Biochemist: A tryptophan sits on one strand of this site, with a cluster of arginines farther across the sheet. The target is a YceI family protein from Pseudonocardia, possibly just one domain of it: MTRNVAIDVPADPAAAELAPGWWTVDPARTRLLLDTQVLGAVAVRARFPRVSGAVEVTAGPPAGPVAVAVDVAVETASLTSGSPRLDALLGASGLVDPAAGPLIRYRARRLPIGAPRTVDGSLATARGERPVRLTVVDAGMAATGFRLHLRGVVDRETVAGLLARPGAARLIGPRSRLDLTVALAPTAACG

The starting binder is a nanobody, numbered sequentially rather than by an antibody scheme: QVQLVESGGGLVQVGGSLRLSCVVSGSISRIFSMGWYRQAPGKRREMVADIFENGTAYYAGSVKGRFTISRDNAKKTSYLQMNNVKPEDTGVYYCRLSGAYDYWGQGTQVTVSS

The predicted pose of the binder on its target:
Amino acid sequence: MTRNVAIDVPADPAAAELAPGWWTVDPARTRLLLDTQVLGAVAVRARFPRVSGAVEVTAGPPAGPVAVAVDVAVETASLTSGSPRLDALLGASGLVDPAAGPLIRYRARRLPIGAPRTVDGSLATARGERPVRLTVVDAGMAATGFRLHLRGVVDRETVAGLLARPGAARLIGPRSRLDLTVALAPTAACG
Amino acid sequence: QVQLVESGGGLVQVGGSLRLSCVVSGSISRIFSMGWYRQAPGKRREMVADIFENGTAYYAGSVKGRFTISRDNAKKTSYLQMNNVKPEDTGVYYCRLSGAYDYWGQGTQVTVSS
Repeated sequence: MTRNVAIDVPADPAAAELAPGWWTVDPARTRLLLDTQVLGAVAVRARFPRVSGAVEVTAGPPAGPVAVAVDVAVETASLTSGSPRLDALLGASGLVDPAAGPLIRYRARRLPIGAPRTVDGSLATARGERPVRLTVVDAGMAATGFRLHLRGVVDRETVAGLLARPGAARLIGPRSRLDLTVALAPTAACG
Repeated sequence: QVQLVESGGGLVQVGGSLRLSCVVSGSISRIFSMGWYRQAPGKRREMVADIFENGTAYYAGSVKGRFTISRDNAKKTSYLQMNNVKPEDTGVYYCRLSGAYDYWGQGTQVTVSS
């Protein structure tokens, strides 16, 4: 494997590089960031360091788009802003409630690769499920696997639908931004 | 057609143990995660445990330290070992499978008697 760009220069090179098969989230190289404002003005950048998940890429019809299925979960209790005091406030407010929902999941099914650079999936907790679109900002093959950089925006109403106490969503700004770097490693075929 | 079959439910005394099994049948290549949920009469279905293909497991706070989830990928089977059971563990236990779709079993009754 000498050069990945020499094979083909498609309209969406990331789609051309993600081969059919099973791809597992590498938590050590994955960074999931959430940027929001709390109480009108306090900027908060939160991380979810405990992540598990996979992407299944299925070959489509000849010359047709490849289909993608995604199931990724983060442990709600793993959320950290880097400030123990701020983390405690987020917990007390109900914005982070591991007892009510130990996992936050993102799922998307049968997405064609090579279509518009969006992933139309949903965020789910024990309380609810809300559609969330992610935009693929960048993607590339590296020696350790495939890397995706995605962005998304979640509004207050979406957050409220995922909380055990929907009123806690009033404590954050009208829009919160997701900045996601997802590392994927190929998984040997089960067999 | 993917089907999930739970087994191992029944009557168990407070403080006792029970092991639930869920066998996946049908044509499916790989499974993202396998989980156990429960529903007591008049209550919402709640997550009990979930285990991913790499063996990483997650638990509801009410069962952590007492229940253990495991999976056998070769047999496409998940297990829920329930130790030191309490009356509040009574309910119908459902197996869930995350694959191309979400699949649910029909449930198995667990009753904890005092």

Structural biologist: That tryptophan is the target's W22, which CDR1 lies against. CDR2 covers the target's strand around S52, and CDR3 approaches its R105 and R107. Every structure here is modelled, and every effect comes from comparing computed interfaces, with nothing measured. Each round mutates the template, the best nanobody so far.

Biochemist: Could you tell me whether F32H/S33E improves the predicted affinity?

Structural biologist: No, it drops sharply, and the model cannot place the variant reliably. In the template's CDR1, F32 rests on target W22, A54, A69 and D71, while S33 hydrogen-bonds to target R105. Histidine may be too polar for that largely nonpolar patch, and glutamate too long for the serine's place, despite its complementary charge.

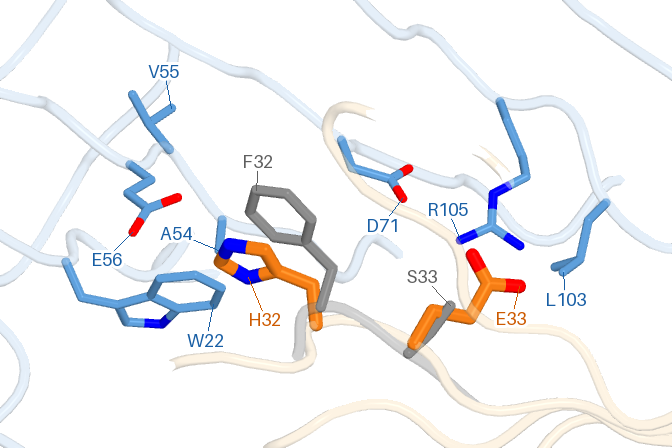
F32H/S33E overlaid on the template's pose near target W22, D71 and R105, with old side chains gray, new ones orange and target residues blue. The close-ups each come from a single predicted structure, whose polar contacts are dashed; the discussion ignores those that don't recur across predictions.

Biochemist: Does F32Y/S98K sacrifice predicted binding strength?

Structural biologist: Yes, heavily, with no dependable pose. Tyrosine adds a hydroxyl to the ring lying on target W22. In CDR3, lysine replaces a serine that hydrogen-bonds to target D71, and might be repelled by the neighboring arginines.

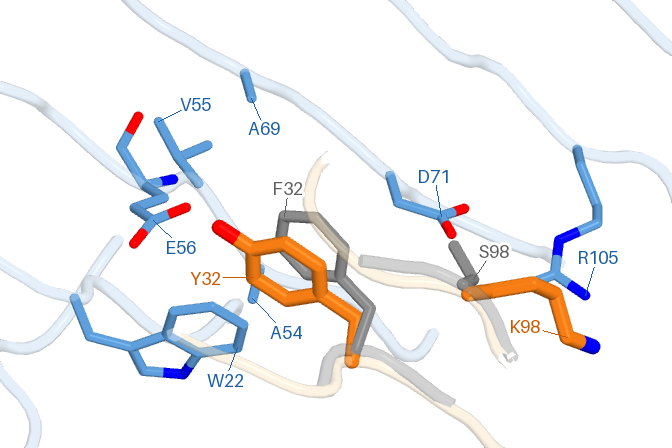
F32Y/S98K overlaid on the template's pose beside target W22, D71 and R105.

Biochemist: Should I31L/Y58R be considered a gain-of-binding variant?

Structural biologist: No, it is predicted to lose much of its binding, and its placement is uncertain. I31 only grazes target W22, but Y58 in CDR2 hydrogen-bonds to target S52 and lies against E75 and L103. Losing that ring seems the likelier cause.

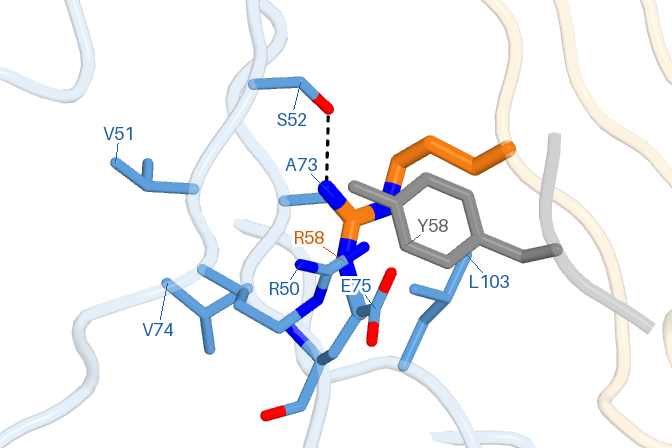
Y58R among target R50, S52, E75 and L103.

Biochemist: How would you describe the impact of D50Y/S98R/Y101P?

Structural biologist: Strongly negative, the model suggests, with no settled pose. The binder gives up D50's salt bridge to target R105 and adds a positive charge near that arginine, plausibly a poor exchange. Y101 hardly reaches target R110, though proline could reshape CDR3.

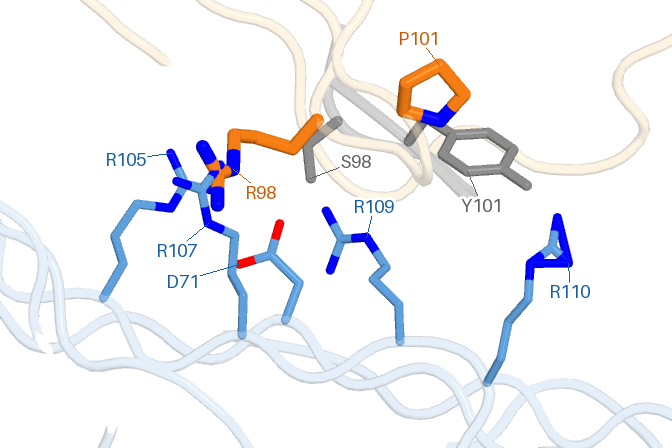
S98R/Y101P overlaid on the template's pose near target D71, R105, R107 and R110.

Biochemist: Does R30L/S33Y improve the modelled affinity?

Structural biologist: No, it falls steeply, and no clear pose emerges. The binder's R30 lies against target W22 and C190 and hydrogen-bonds to the backbone of A188, a bond leucine's side chain cannot make. Tyrosine at binder position 33 may also crowd target R105.

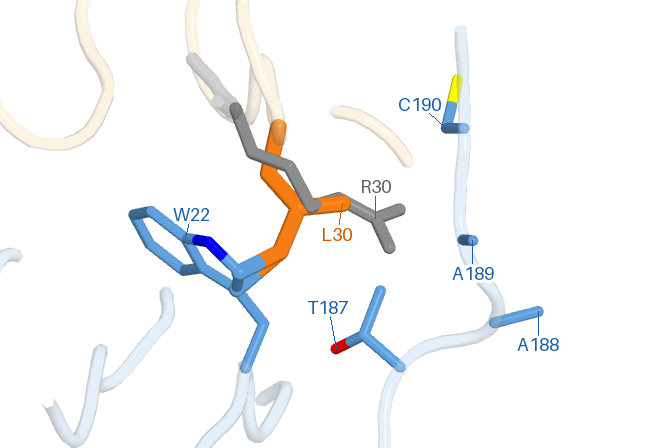
R30L beside target W22, A188 and C190.

Biochemist: Is any predicted strength sacrificed with F52Y/S98T?

Structural biologist: Yes, a great deal, and the docking becomes unreliable. The binder's F52 sits on target S52, G53 and A73, perhaps leaving no room for a hydroxyl. Threonine could in principle keep S98's bond to target D71. The contacts don't readily explain so large a loss from such modest changes.

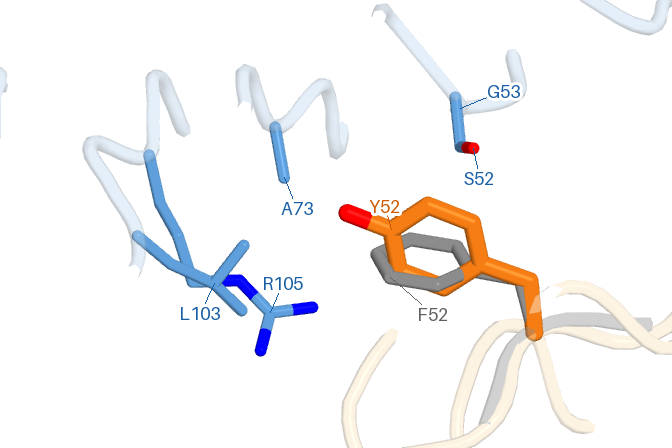
F52Y overlaid on the template's pose against target S52, G53 and A73.

Biochemist: Does E53N/S98Y count as a gain-of-binding variant?

Structural biologist: Yes, the predicted gain is large, and this becomes the template. Binder position 53 trades a hydrogen bond to target W22 for packing against it. Y98 gives up the serine's bond to target D71 and lies against R105 and R107, probably because an aromatic ring suits their flat, charged ends. The binder's F52 now also touches target R105, and its R96 is no longer close to that like charge. The two mutations share the credit.

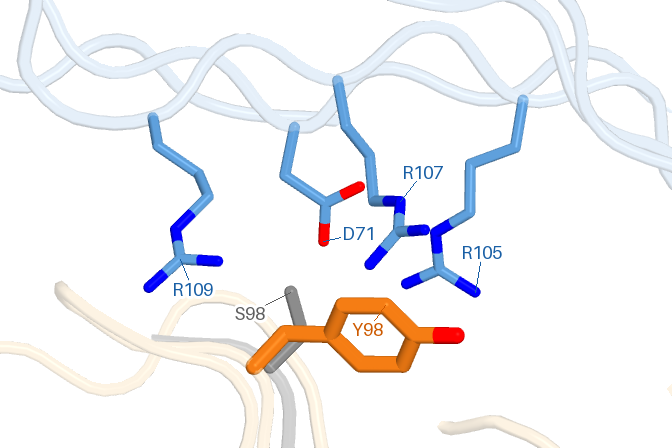
S98Y with target D71, R105, R107 and R109.

Biochemist: What impact does R30G/S33W/Y98G have?

Structural biologist: Very negative, by prediction, with no trustworthy pose. The glycines remove R30's packing on target W22 and E56 and Y98's on the two arginines. Tryptophan also puts considerable bulk where S33 bonds to target R105.

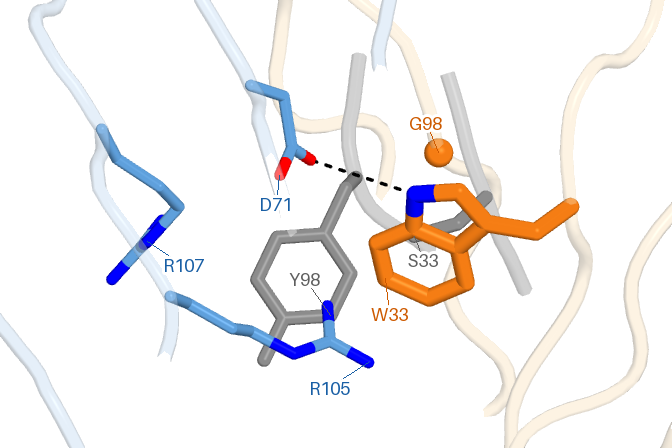
S33W/Y98G near target D71, R105 and R107.

Biochemist: Can you tell me whether N53Y/T56Y/Y101Q raises the predicted affinity?

Structural biologist: No, it drops a long way. Binder position 53 leaves target W22 to pack on T24 and G53, bonding to the latter's backbone. The binder's Y56 and Q101 only brush target E75 and R109, respectively. Meanwhile, its M47 loses contact with target L103, and Y58 stops packing on target S52. I suspect the added rings shift CDR2 at the expense of existing contacts.

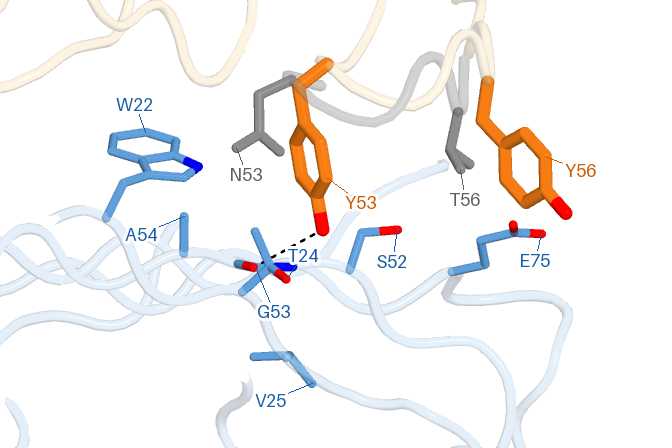
N53Y/T56Y near target W22, T24, G53 and E75.

Biochemist: Does I31G/Y58F/D102E cost binding strength in the model?

Structural biologist: Yes, a lot, and the pose is left unresolved. Phenylalanine cannot make Y58's hydrogen bond to target S52, glutamate lengthens the acid that pairs with target R107, and glycine may loosen CDR1. Their effects can't be separated here.

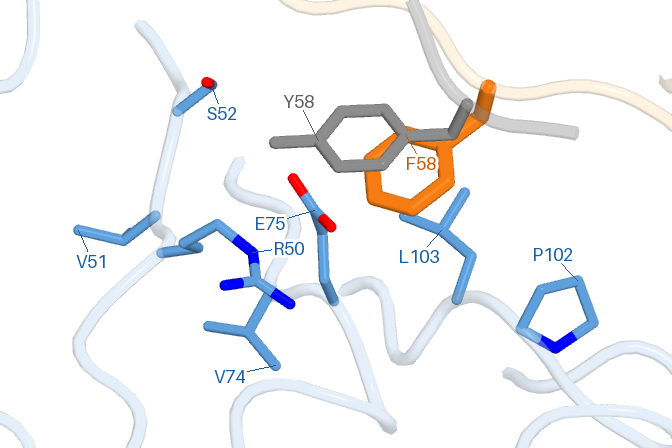
Y58F beside target R50, S52, E75 and L103.

Biochemist: Would you class N54D/T56N/Y101D as gaining binding?

Structural biologist: Yes, it shows a clear predicted gain and becomes the template. In CDR2, N54 has no steady contact and T56 only skims target S52, whereas D54 and N56 both hydrogen-bond to that serine. Short polar side chains seem well matched to it. The framework's K64 gains a salt bridge to target E75, although N53 no longer packs on target W22. D101, like the tyrosine, scarcely meets target R109. The new polar contacts probably explain the gain, but no mutation is isolated.

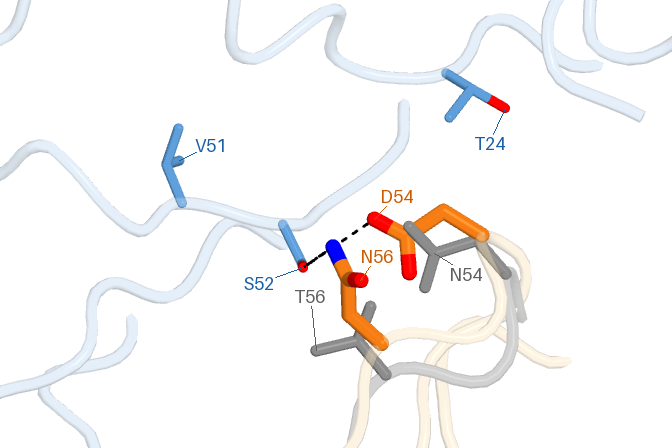
N54D/T56N near target T24, V51 and S52.

Biochemist: How would you describe the effect of N53V/Y98E?

Structural biologist: Severely negative, most likely, as the model finds no convincing pose. The binder's N53 makes only marginal contact with target W22, so I suspect the loss of Y98. Glutamate complements the charge of target R105 and R107 but offers them no broad ring.

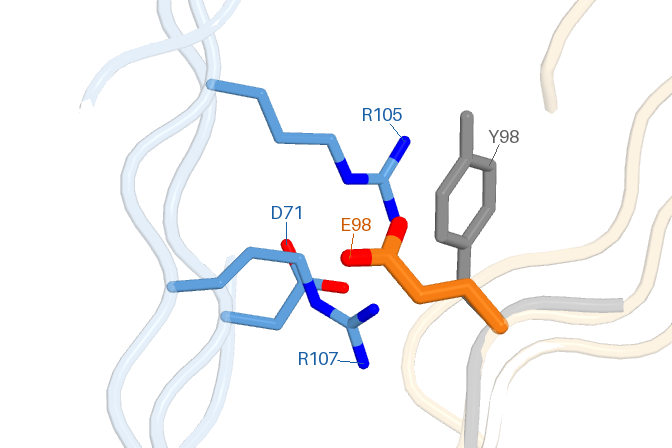
Y98E overlaid on the template's pose by target D71, R105 and R107.

Biochemist: Is affinity expected to improve with F32Y/Y98E/D101I?

Structural biologist: No, it is expected to fall sharply, and the placement is unclear. Y98's ring goes again, and a hydroxyl enters F32's patch, which now includes target V70. Either could be responsible. D101 has little contact to lose.

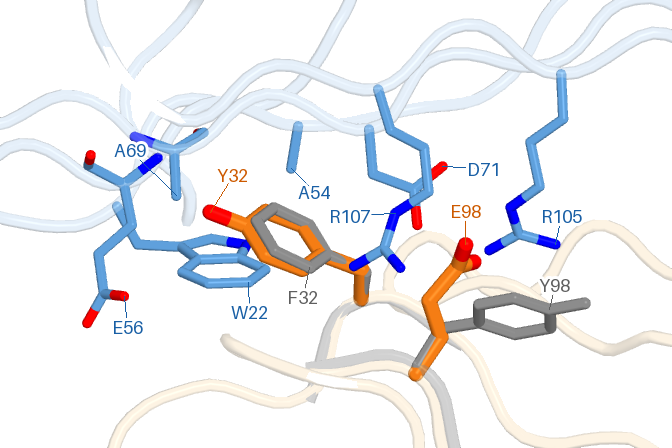
F32Y/Y98E overlaid on the template's pose near target W22, A69, R105 and R107.

Biochemist: Does R30G/S33F/Y98G give up predicted strength?

Structural biologist: Yes, much of it, with no reliable pose. The side chains covering target W22 and the arginine pair are stripped from binder positions 30 and 98. Phenylalanine also cannot replace S33's hydrogen bond to target R105.

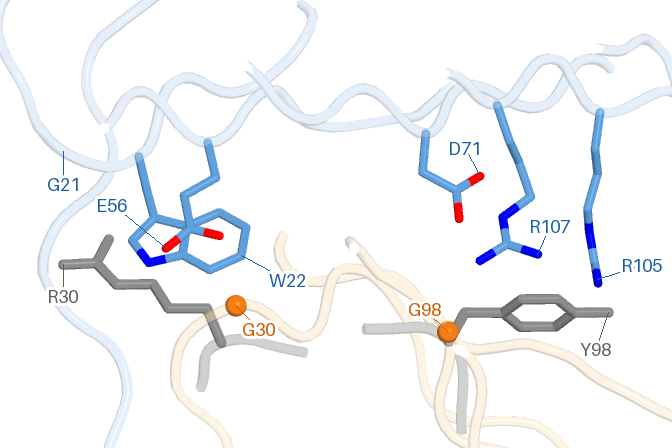
R30G/Y98G with target W22, E56, R105 and R107.

Biochemist: Should R30A/Y58N be considered a gain-of-binding variant?

Structural biologist: No, the predicted loss is large and the docking uncertain. Alanine is probably too short to take over R30's contact with target W22. Asparagine can hydrogen-bond, but is unlikely to span target R50, S52, E75 and L103 as Y58 does.

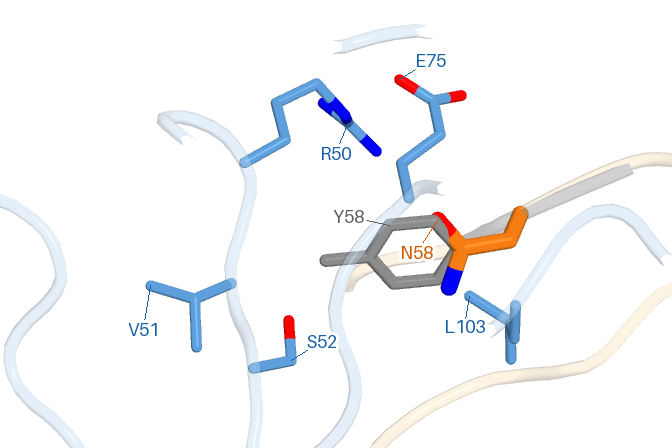
Y58N overlaid on the template's pose among target R50, S52, E75 and L103.

Biochemist: And the impact of Y58F/A100P/D101E?

Structural biologist: Negligible, most likely, so the template stays. F58 loses the hydrogen bond to target S52 but keeps the same packing. In CDR3, P100 rests on target R110, where alanine only grazed R109, and E101 has no steady partner. The binder's R30 gains a salt bridge to target E56. The ring at 58 seems to matter more than its hydroxyl, though the new contacts could mask a cost.

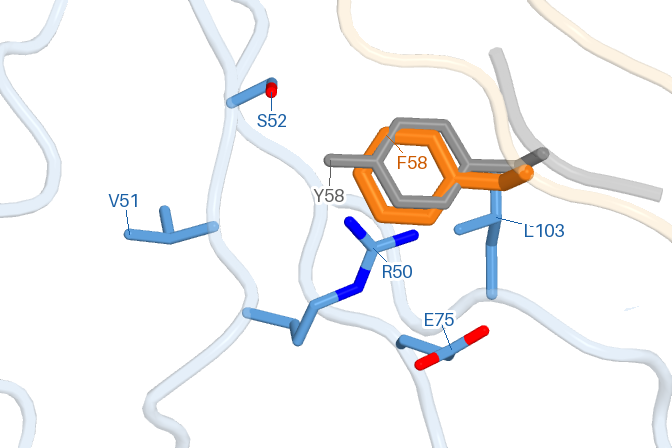
Y58F against target R50, S52, E75 and L103.

Biochemist: Could you tell me whether S33R/Y58F/Y98G improves the computed affinity?

Structural biologist: No, it drops steeply, without a credible pose. Since Y58F can be tolerated, suspicion falls on the other two. Arginine at binder position 33 would face the like charge of target R105, and glycine removes the ring covering that same residue.

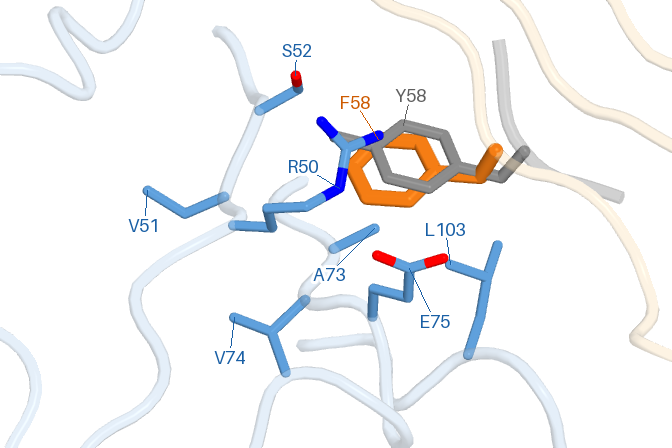
Y58F near target R50, S52, A73, E75 and L103.

Biochemist: Does S33R/D54E/N56G sacrifice predicted strength?

Structural biologist: Yes, greatly, and the model cannot settle on a placement. Arginine again replaces the small serine facing target R105. Both added bonds to target S52 are also at risk, since glutamate reaches farther than D54 and glycine lacks N56's amide.

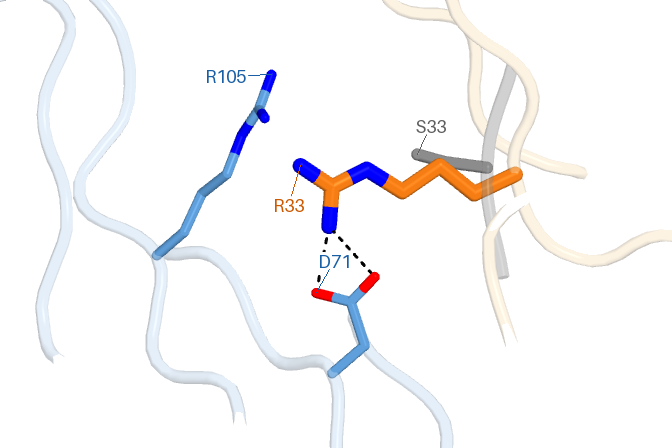
S33R beside target D71 and R105.

Biochemist: Which design comes out best overall?

Structural biologist: The one carrying E53N/N54D/T56N/S98Y/Y101D. It is predicted to bind far better than the start, with moderate confidence in its interface: QVQLVESGGGLVQVGGSLRLSCVVSGSISRIFSMGWYRQAPGKRREMVADIFNDGNAYYAGSVKGRFTISRDNAKKTSYLQMNNVKPEDTGVYYCRLYGADDYWGQGTQVTVSS

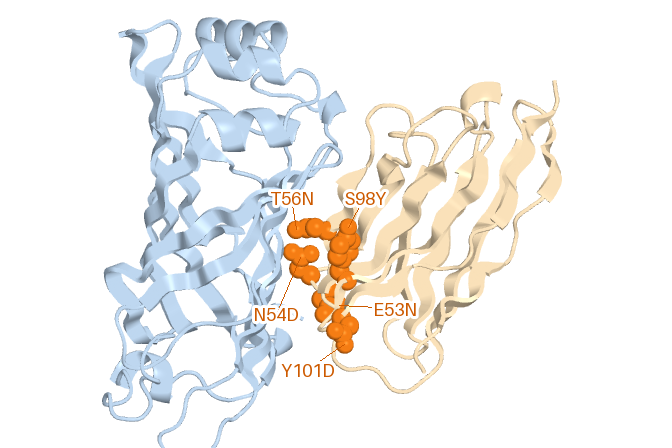
The final complex, with the target pale blue, the binder pale orange and side chains that differ from the start as orange spheres.

Biochemist: So what does this target want from a binder?

Structural biologist: The predictions favor aromatic rings across the sheet. These are the binder's F32 on the patch by target W22, F52 over target G53 and A73, tyrosine or possibly phenylalanine at 58 against target L103, and Y98 on target R105 and R107. R30 adds packing on the tryptophan.

Around the rings, they favor short polar side chains. The binder's S33 and D50 engage target R105, D102 pairs with target R107, and D54 and N56 bond to target S52, while the framework's K64 pairs with target E75.

They disfavor anything larger than serine at binder position 33, more polar rings at 32, replacing R30, losing the ring at 58 or 98, and adding positive charge near the target's arginines. Because every round combines mutations, these preferences remain inferences from the models.